# Side-chain replacements in a helical minibinder against phosphoribosylglycinamide formyltransferase

Target, phosphoribosylglycinamide formyltransferase from an Alphaproteobacteria bacterium: MPDNRKARVAVLISGNGSNLQALIDAAANPDYPATIELVISNKDDIYGLTRAQQAGISQHVIELKHYQSREECDEAMHEALIEFNIDYVVLAGFMRLLTPQFVNKWEGKMINIHPSLLPSFKGSHAVHDALRYGVKVTGCTVHFVTSEMDSGPIIIQSTVPVYNQDDEARLLDRIHEAEYTSLPLALQLLTSGRLSIHDRRVHINTL

Starting binder, 79 residues: MEENKERIERLKKNIEEVEEAKERLREIFKEVAKEAEESEGEVNKELKKILKKISKILQVMFEILFRLRKRLREAEEKL

This is the structural model for those sequences.
Amino acid sequence: MPDNRKARVAVLISGNGSNLQALIDAAANPDYPATIELVISNKDDIYGLTRAQQAGISQHVIELKHYQSREECDEAMHEALIEFNIDYVVLAGFMRLLTPQFVNKWEGKMINIHPSLLPSFKGSHAVHDALRYGVKVTGCTVHFVTSEMDSGPIIIQSTVPVYNQDDEARLLDRIHEAEYTSLPLALQLLTSGRLSIHDRRVHINTL
Amino acid sequence: MEENKERIERLKKNIEEVEEAKERLREIFKEVAKEAEESEGEVNKELKKILKKISKILQVMFEILFRLRKRLREAEEKL
């Protein structure tokens, strides 16, 4: 990133926004190399928007139903990102499938957090699927977004144990705790210029 | 042709006016957010309600601009 200027980050959400809050909390530290400048939601009246308002962060609701196509909706999101001079995009519980056109415009600048140890349990039911399969270890993955779902180069993975008495709610809570550390760290590394991508491998460079 | 040029000029003017109003309102949002950060109790609660209302208005302005810019692009393509 340029000298003496923090990276400008937008966070895309679809719900409670607990990972958004983790990023807000991390960015409150003056030494954190990013500022959260915009929150975009694809749904109105979700708690994640309340979190943004309470933190004084600008927000836009951009719902698919108000546009003629997914492509038009994604163009509106892109226009919002450009208006706010956004450098990096974080998907944090964003549940709508993005168009390849949008993903290509933000290639290398967009990251996602997924509640499994990718490549295992891709998709929107990762925690349920992990528990049903009977894994003893799961976790979360922060990765770059490409046009193929849940398949981009991996920045950080954090493991979480699965216990005999777990139900989906308990396991999700444990994964969330790991996510609250992993996502702000991944964003910190990205915005500090500490990541380099070599084919599918992400190297974390020393300062 | 002349009708379309007149429409393009009106669209450009309307876009500029909405953009200007939105920029001013966004500045007000930032000032209210700063005041809310420094406040407590009932004042904090009232300022947060105001932030929510400002956010809704900014949302409407964003949607209006998106639609006006689309209409402008369509009108320019017919020239």

The site on the target comprised a helix end and loop (Gln53 to Ser58), a strand (Gln59 to Ile62), a loop bearing Tyr67, and an acidic helix (Glu72 to Phe84). The binder's first helix placed Phe29 on the target's Gly56 and Ile57, while its second ran across the strand and the acidic helix. All structures and binding effects described here were computed, and none was measured. Each variant was compared with the parent sequence, meaning the best design up to that point.

## The strand and its flanks

L51I/Q59Y/R67L was a far poorer predicted binder, with no reliable placement on the target. In the parent, binder Gln59 hydrogen-bonded to the target's His60 and Val61 backbone, and binder Arg67 paired with target Glu72. Losing these polar groups probably mattered more than altering Leu51, which only grazed the target.

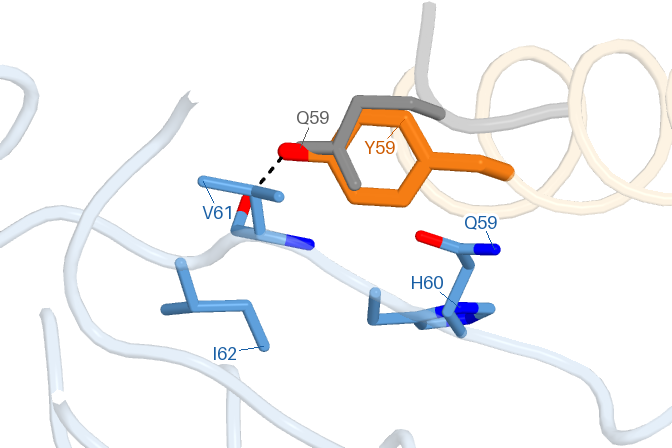
Q59Y beside target Gln59, His60, Val61 and Ile62, with the old side chain gray, the new one orange and target residues blue. In every panel, a dashed line is a polar contact in that particular model; the text goes by what most predictions agree on, which may be fewer bonds.

With K48E/K70F, computed binding went down. Binder Glu48 formed hydrogen bonds to target Gln53, whereas the lysine had rested on Gln54. Binder Lys70, however, had bonded to the target's Gln68 and Glu72, and the phenylalanine found no stable partner, a loss that may have outweighed the gain.

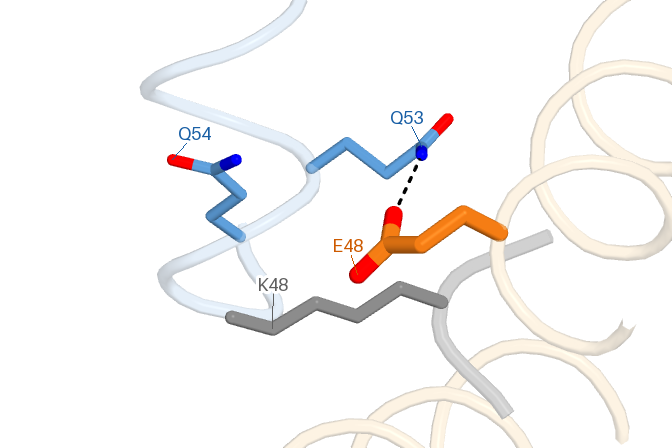
K48E near target Gln53 and Gln54.

E37R/K70F also weakened the modelled interaction. Binder Arg37 only brushed target residues Gln54 to Gly56, and Phe70 again gave up the lysine's bonds without finding new contacts. A new salt bridge from binder Arg69 to target Glu79 apparently did not compensate.

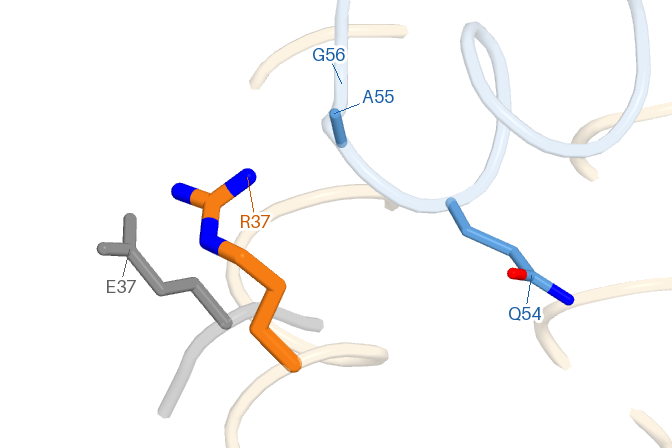
E37R near target Gln54, Ala55 and Gly56.

S55T/R69F was predicted to diminish binding sharply, leaving the binder's position uncertain. Binder Ser55 had lain against target Gln59, where a branched threonine might be crowded, and Arg69 had only a marginal contact with target Glu79. These modest contacts did not readily explain so large a drop.

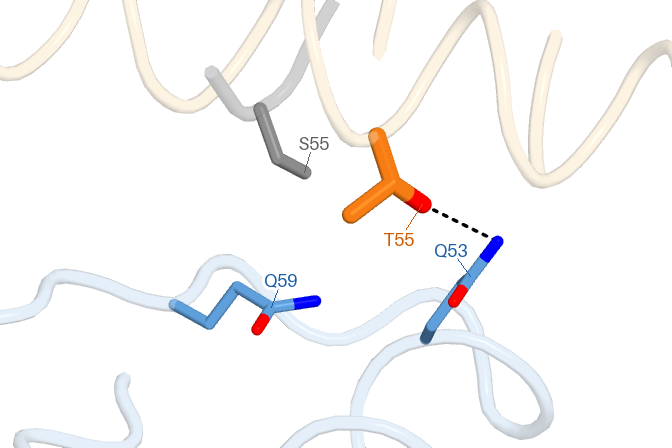
S55T beside target Gln53 and Gln59.

## The Gly56 loop and neighbouring contacts

F29T/K56N was a poorer predicted binder. Binder Thr29 did not reach the target's Gly56 and Ile57, which the phenylalanine had covered, and Asn56 lost the lysine's salt bridge to target Asp44. Binder Lys48 also left target Gln54, although Arg73 gained a salt bridge to target Glu75. Either shortened side chain could have been responsible.

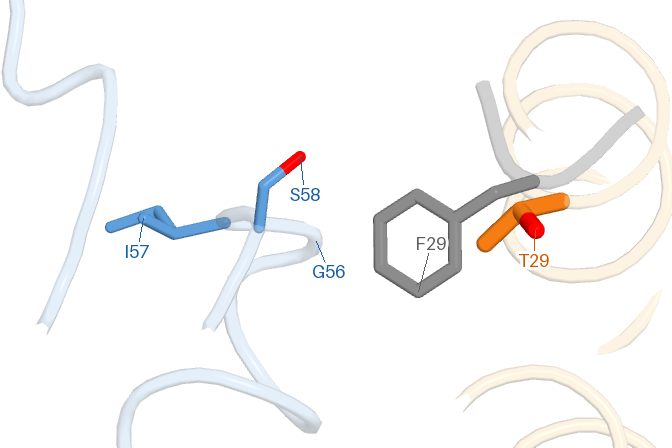
F29T near target Gly56, Ile57 and Ser58.

Computed binding fell steeply for F29M/S55R/F66W, and no dependable complex emerged. The binder lost its ring over the target's Gly56 loop and gained bulk at two occupied positions: Ser55, against target Gln59, and Phe66, against target Tyr67 and the acidic helix. Crowding was a plausible cause.

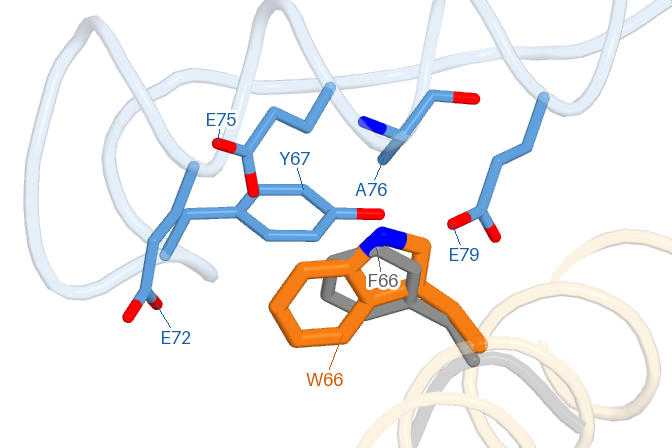
F66W among target Tyr67, Glu72, Glu75, Ala76 and Glu79.

## The Val61 backbone and Glu83

The modelled interaction became far weaker with K22S/L51T/Q59R, which did not settle into a clear binding mode. Serine at binder position 22 could not reproduce the lysine's salt bridge to target Glu83. Arginine at 59, longer than glutamine and unable to accept a side-chain hydrogen bond, may have suited the target strand poorly.

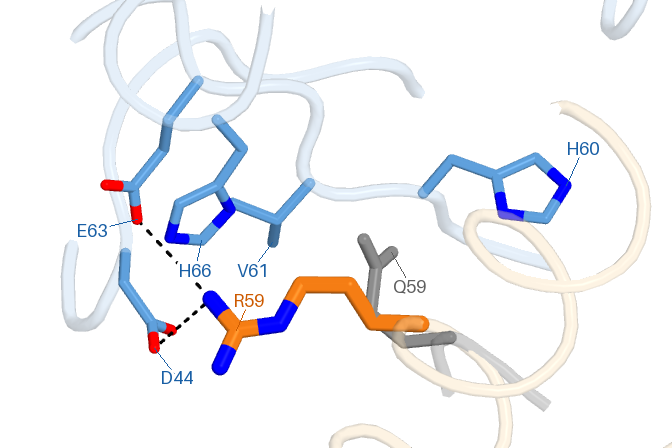
Q59R with target Asp44, His60, Val61, Glu63 and His66.

K22A/K56N/Q59W was likewise a much poorer predicted binder, with no trustworthy pose. It removed the binder lysines that paired with target Glu83 and Asp44, and put a bulky indole where glutamine had bonded to the strand.

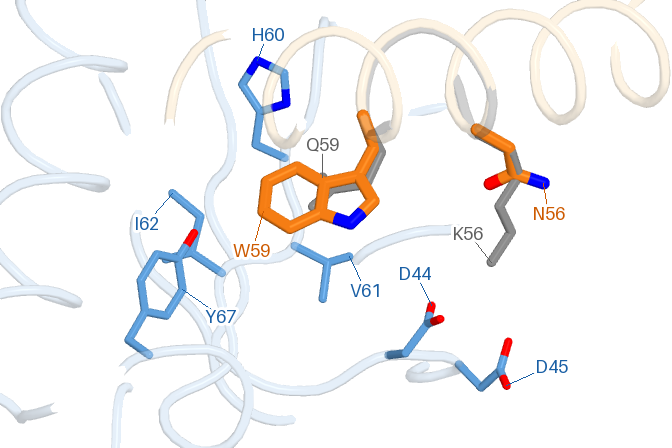
Q59W and K56N, laid onto the parent's pose, with target Asp44, Asp45, His60, Val61, Ile62 and Tyr67.

For K22P/Q59V, computed binding dropped heavily and the placement was again unresolved. Proline removed the charge facing target Glu83 and could distort the binder's first helix, while valine offered no side-chain hydrogen bonds to the strand.

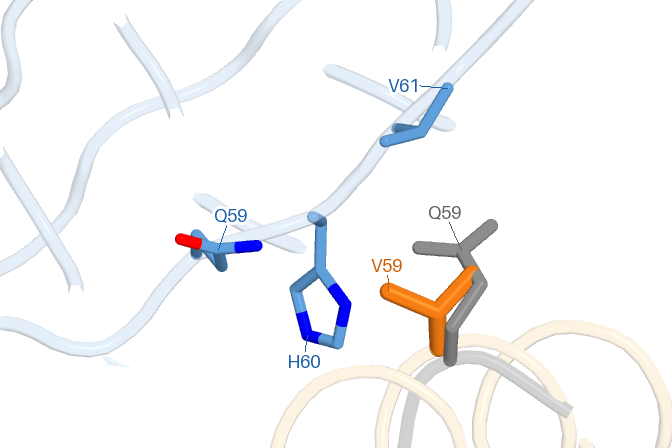
Q59V, laid onto the parent's pose, beside target Gln59, His60 and Val61.

## The helix end at Gln53 to Ala55

K34A/E37R/L58E was predicted to boost binding and became the parent sequence. Binder Arg37 hydrogen-bonded to the backbone of target Ala55, which the glutamate had not reached; exposed carbonyls at a helix end suit a positive donor. Binder position 34 stayed clear of the target, and 58 remained a marginal contact. Elsewhere, binder Lys22 gained a hydrogen bond to target His60, while Arg67 lost its bonds to the target and Arg26 approached the like-charged target Arg8. Since E37R had also appeared in a poorer variant, it could not be credited alone.

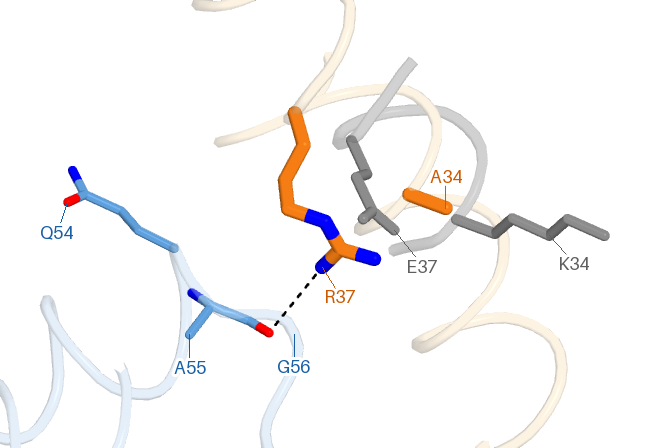
E37R and K34A with target Gln54, Ala55 and Gly56.

L51A/R69F strengthened the modelled interaction further and was carried forward. Binder Leu51 had rested on target Gln53, whereas Ala51 bonded to it through the backbone. Binder Phe29 and Ser55 also engaged Gln53, although Lys48 lost a bond to it, and Arg37 reached the backbone of target Gln54. The smaller side chain may have let this region fit more closely. Binder Phe69 traded a salt bridge with target Glu79 for a glancing contact, so its contribution was unclear.

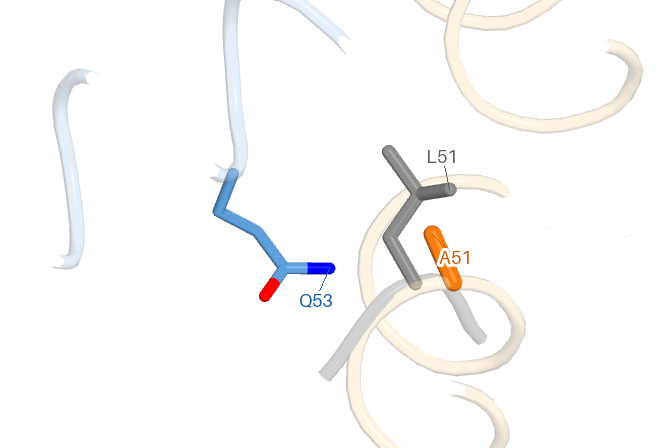
L51A beside target Gln53.

## The central patch and its margins

F29N/K52H/F62T was a far poorer predicted binder and could not be placed with confidence. Binder Phe62 had filled a patch formed by the target's His60, Ile62, Ala76 and Ala80, and Phe29 had covered Gln53, Gly56 and Ile57. Small polar side chains probably left both surfaces underpacked; binder Lys52 had made little contact.

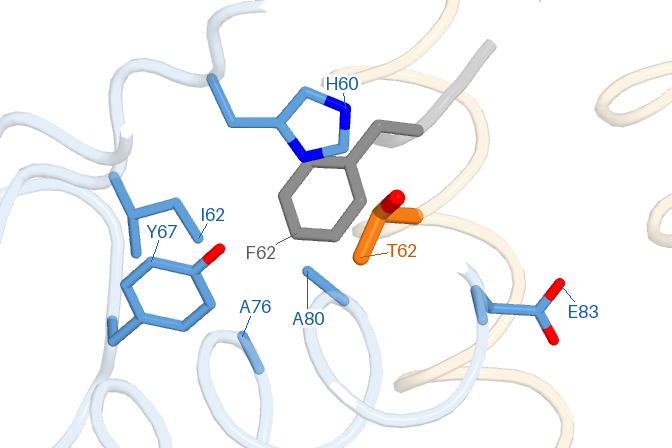
F62T among target His60, Ile62, Tyr67, Ala76, Ala80 and Glu83.

K52L/L65Q sent computed binding far down, with no well-defined complex. Binder Lys52 and Leu65 had only skimmed target Gln53 and Glu83, respectively, so the contacts offered no explanation.

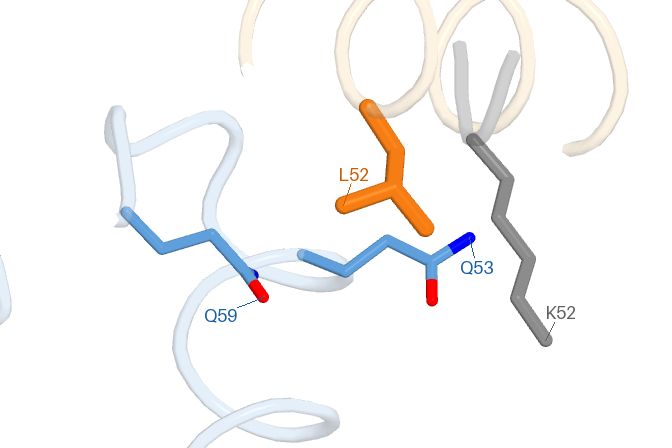
K52L near target Gln53 and Gln59.

## Tyr67 and the acidic helix

L65I/K70N was predicted to diminish binding greatly, and its pose was unreliable. Asparagine could not keep the salt bridge from binder Lys70 to target Glu72. The branched isoleucine, at a position with little target contact, might have disturbed the binder's own packing.

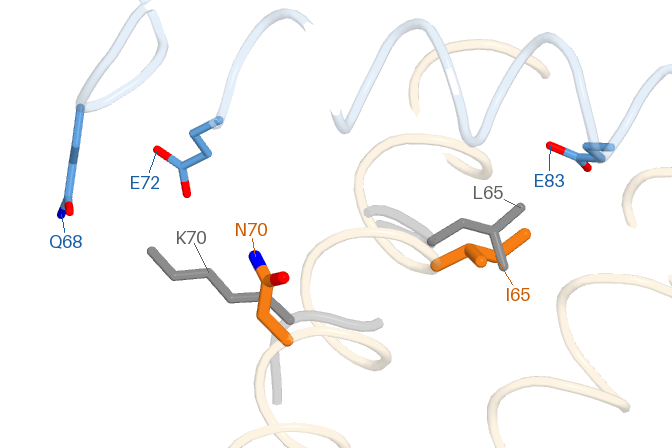
K70N and L65I with target Gln68, Glu72 and Glu83.

The modelled interaction was much weaker for R37E/A51L/F66A, which lacked a convincing placement. Two replacements reversed earlier changes, undoing the binder's arrangement around target Gln53 to Ala55. The third removed the ring lying on the target's Tyr67, Glu72, Glu75 and Ala76, with nothing added to fill the space.

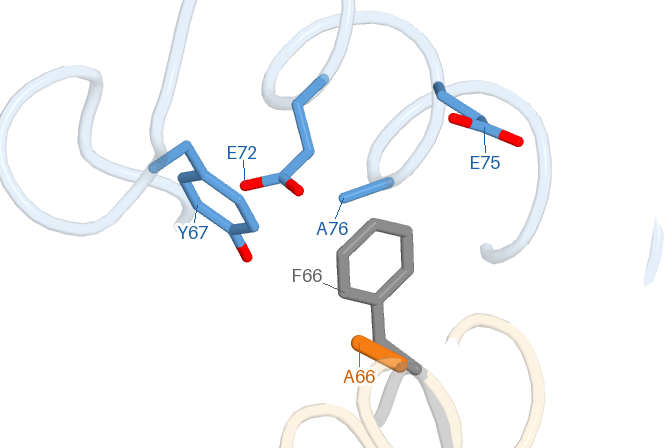
F66A, laid onto the parent's pose, with target Tyr67, Glu72, Glu75 and Ala76.

E35M/F66V/K70F was a better predicted binder and became the new parent sequence. Binder Val66 retained only the contact with target Ala76, while Phe70 gave up the lysine's salt bridge and took over the packing on Tyr67, Glu72 and Glu75. Phe70 had found no steady contact while Phe66 was present, which suggested that valine made room for it, although the surrounding sequence also differed. Binder Met35 stayed off the target, Glu58 gained a hydrogen bond to target Ser58, and Phe69 settled onto target Glu79.

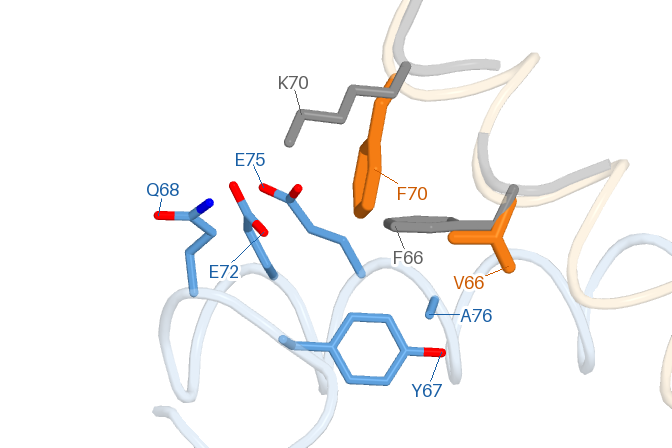
F66V and K70F with target Tyr67, Gln68, Glu72, Glu75 and Ala76.

## Glu83 and the edges of the site

With K22R/K30F/K52R, computed binding went down sharply and no credible pose remained. Binder Lys22 had bonded to both His60 and Glu83 of the target, a fit that the larger arginine head might not reproduce. Phenylalanine removed the salt bridge from binder Lys30 to target Glu37, while Lys52 had been only lightly engaged.

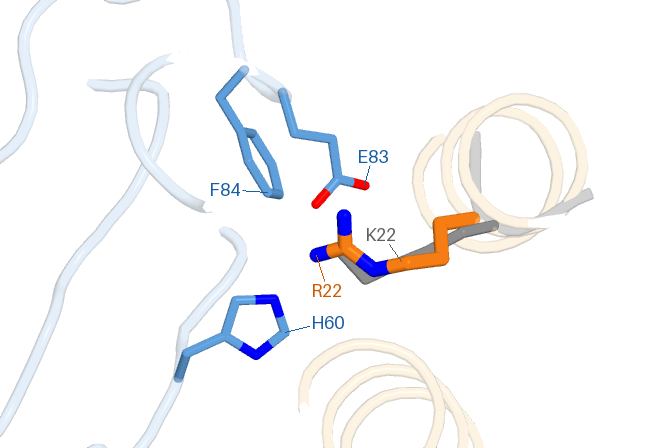
K22R, laid onto the parent's pose, with target His60, Glu83 and Phe84.

## What the target favors

The best design carried K34A/E35M/E37R/L51A/L58E/F66V/R69F/K70F. It was a far better predicted binder than the starting design, with a confidently modelled interface.

Final sequence: MEENKERIERLKKNIEEVEEAKERLREIFKEVAAMARESEGEVNKELKKIAKKISKIEQVMFEILVRLFFRLREAEEKL

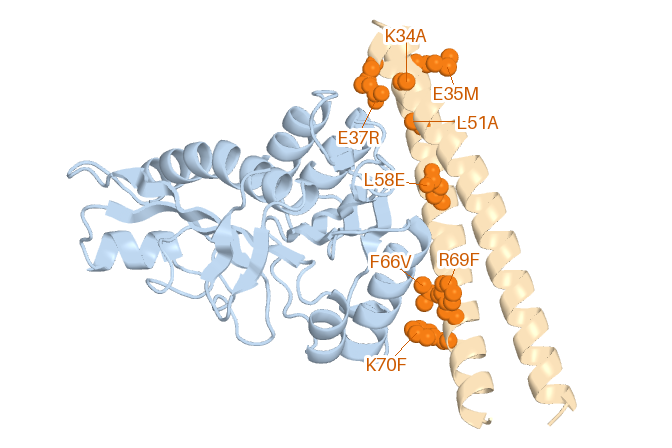
The whole final complex, with the target pale blue, the binder pale orange and side chains that differ from the start as orange spheres.

Because replacements always came in groups, preferences at single positions remained inferences. The predictions favored aromatic binder side chains at 29, over target Gly56 and Ile57, and at 62, in the patch between the strand and the acidic helix. They also favored a ring against target Tyr67, Glu72 and Glu75, best supplied by Phe70 with the smaller Val66 beside it.

Among polar contacts, they favored binder Gln59 against the target strand, Lys22 between target His60 and Glu83, and Arg37 at the target's Gln54 and Ala55 backbone. Small binder residues, Ala51 and Ser55, suited the space around target Gln53.

The predictions argued against replacing binder Lys22, Phe29, Gln59 or Phe62, enlarging Ser55, or introducing Phe70 while Phe66 remained. Every variant that altered binder Lys52 or Leu65 also fared much worse, so slight contact with the target did not mean that a position was free to change.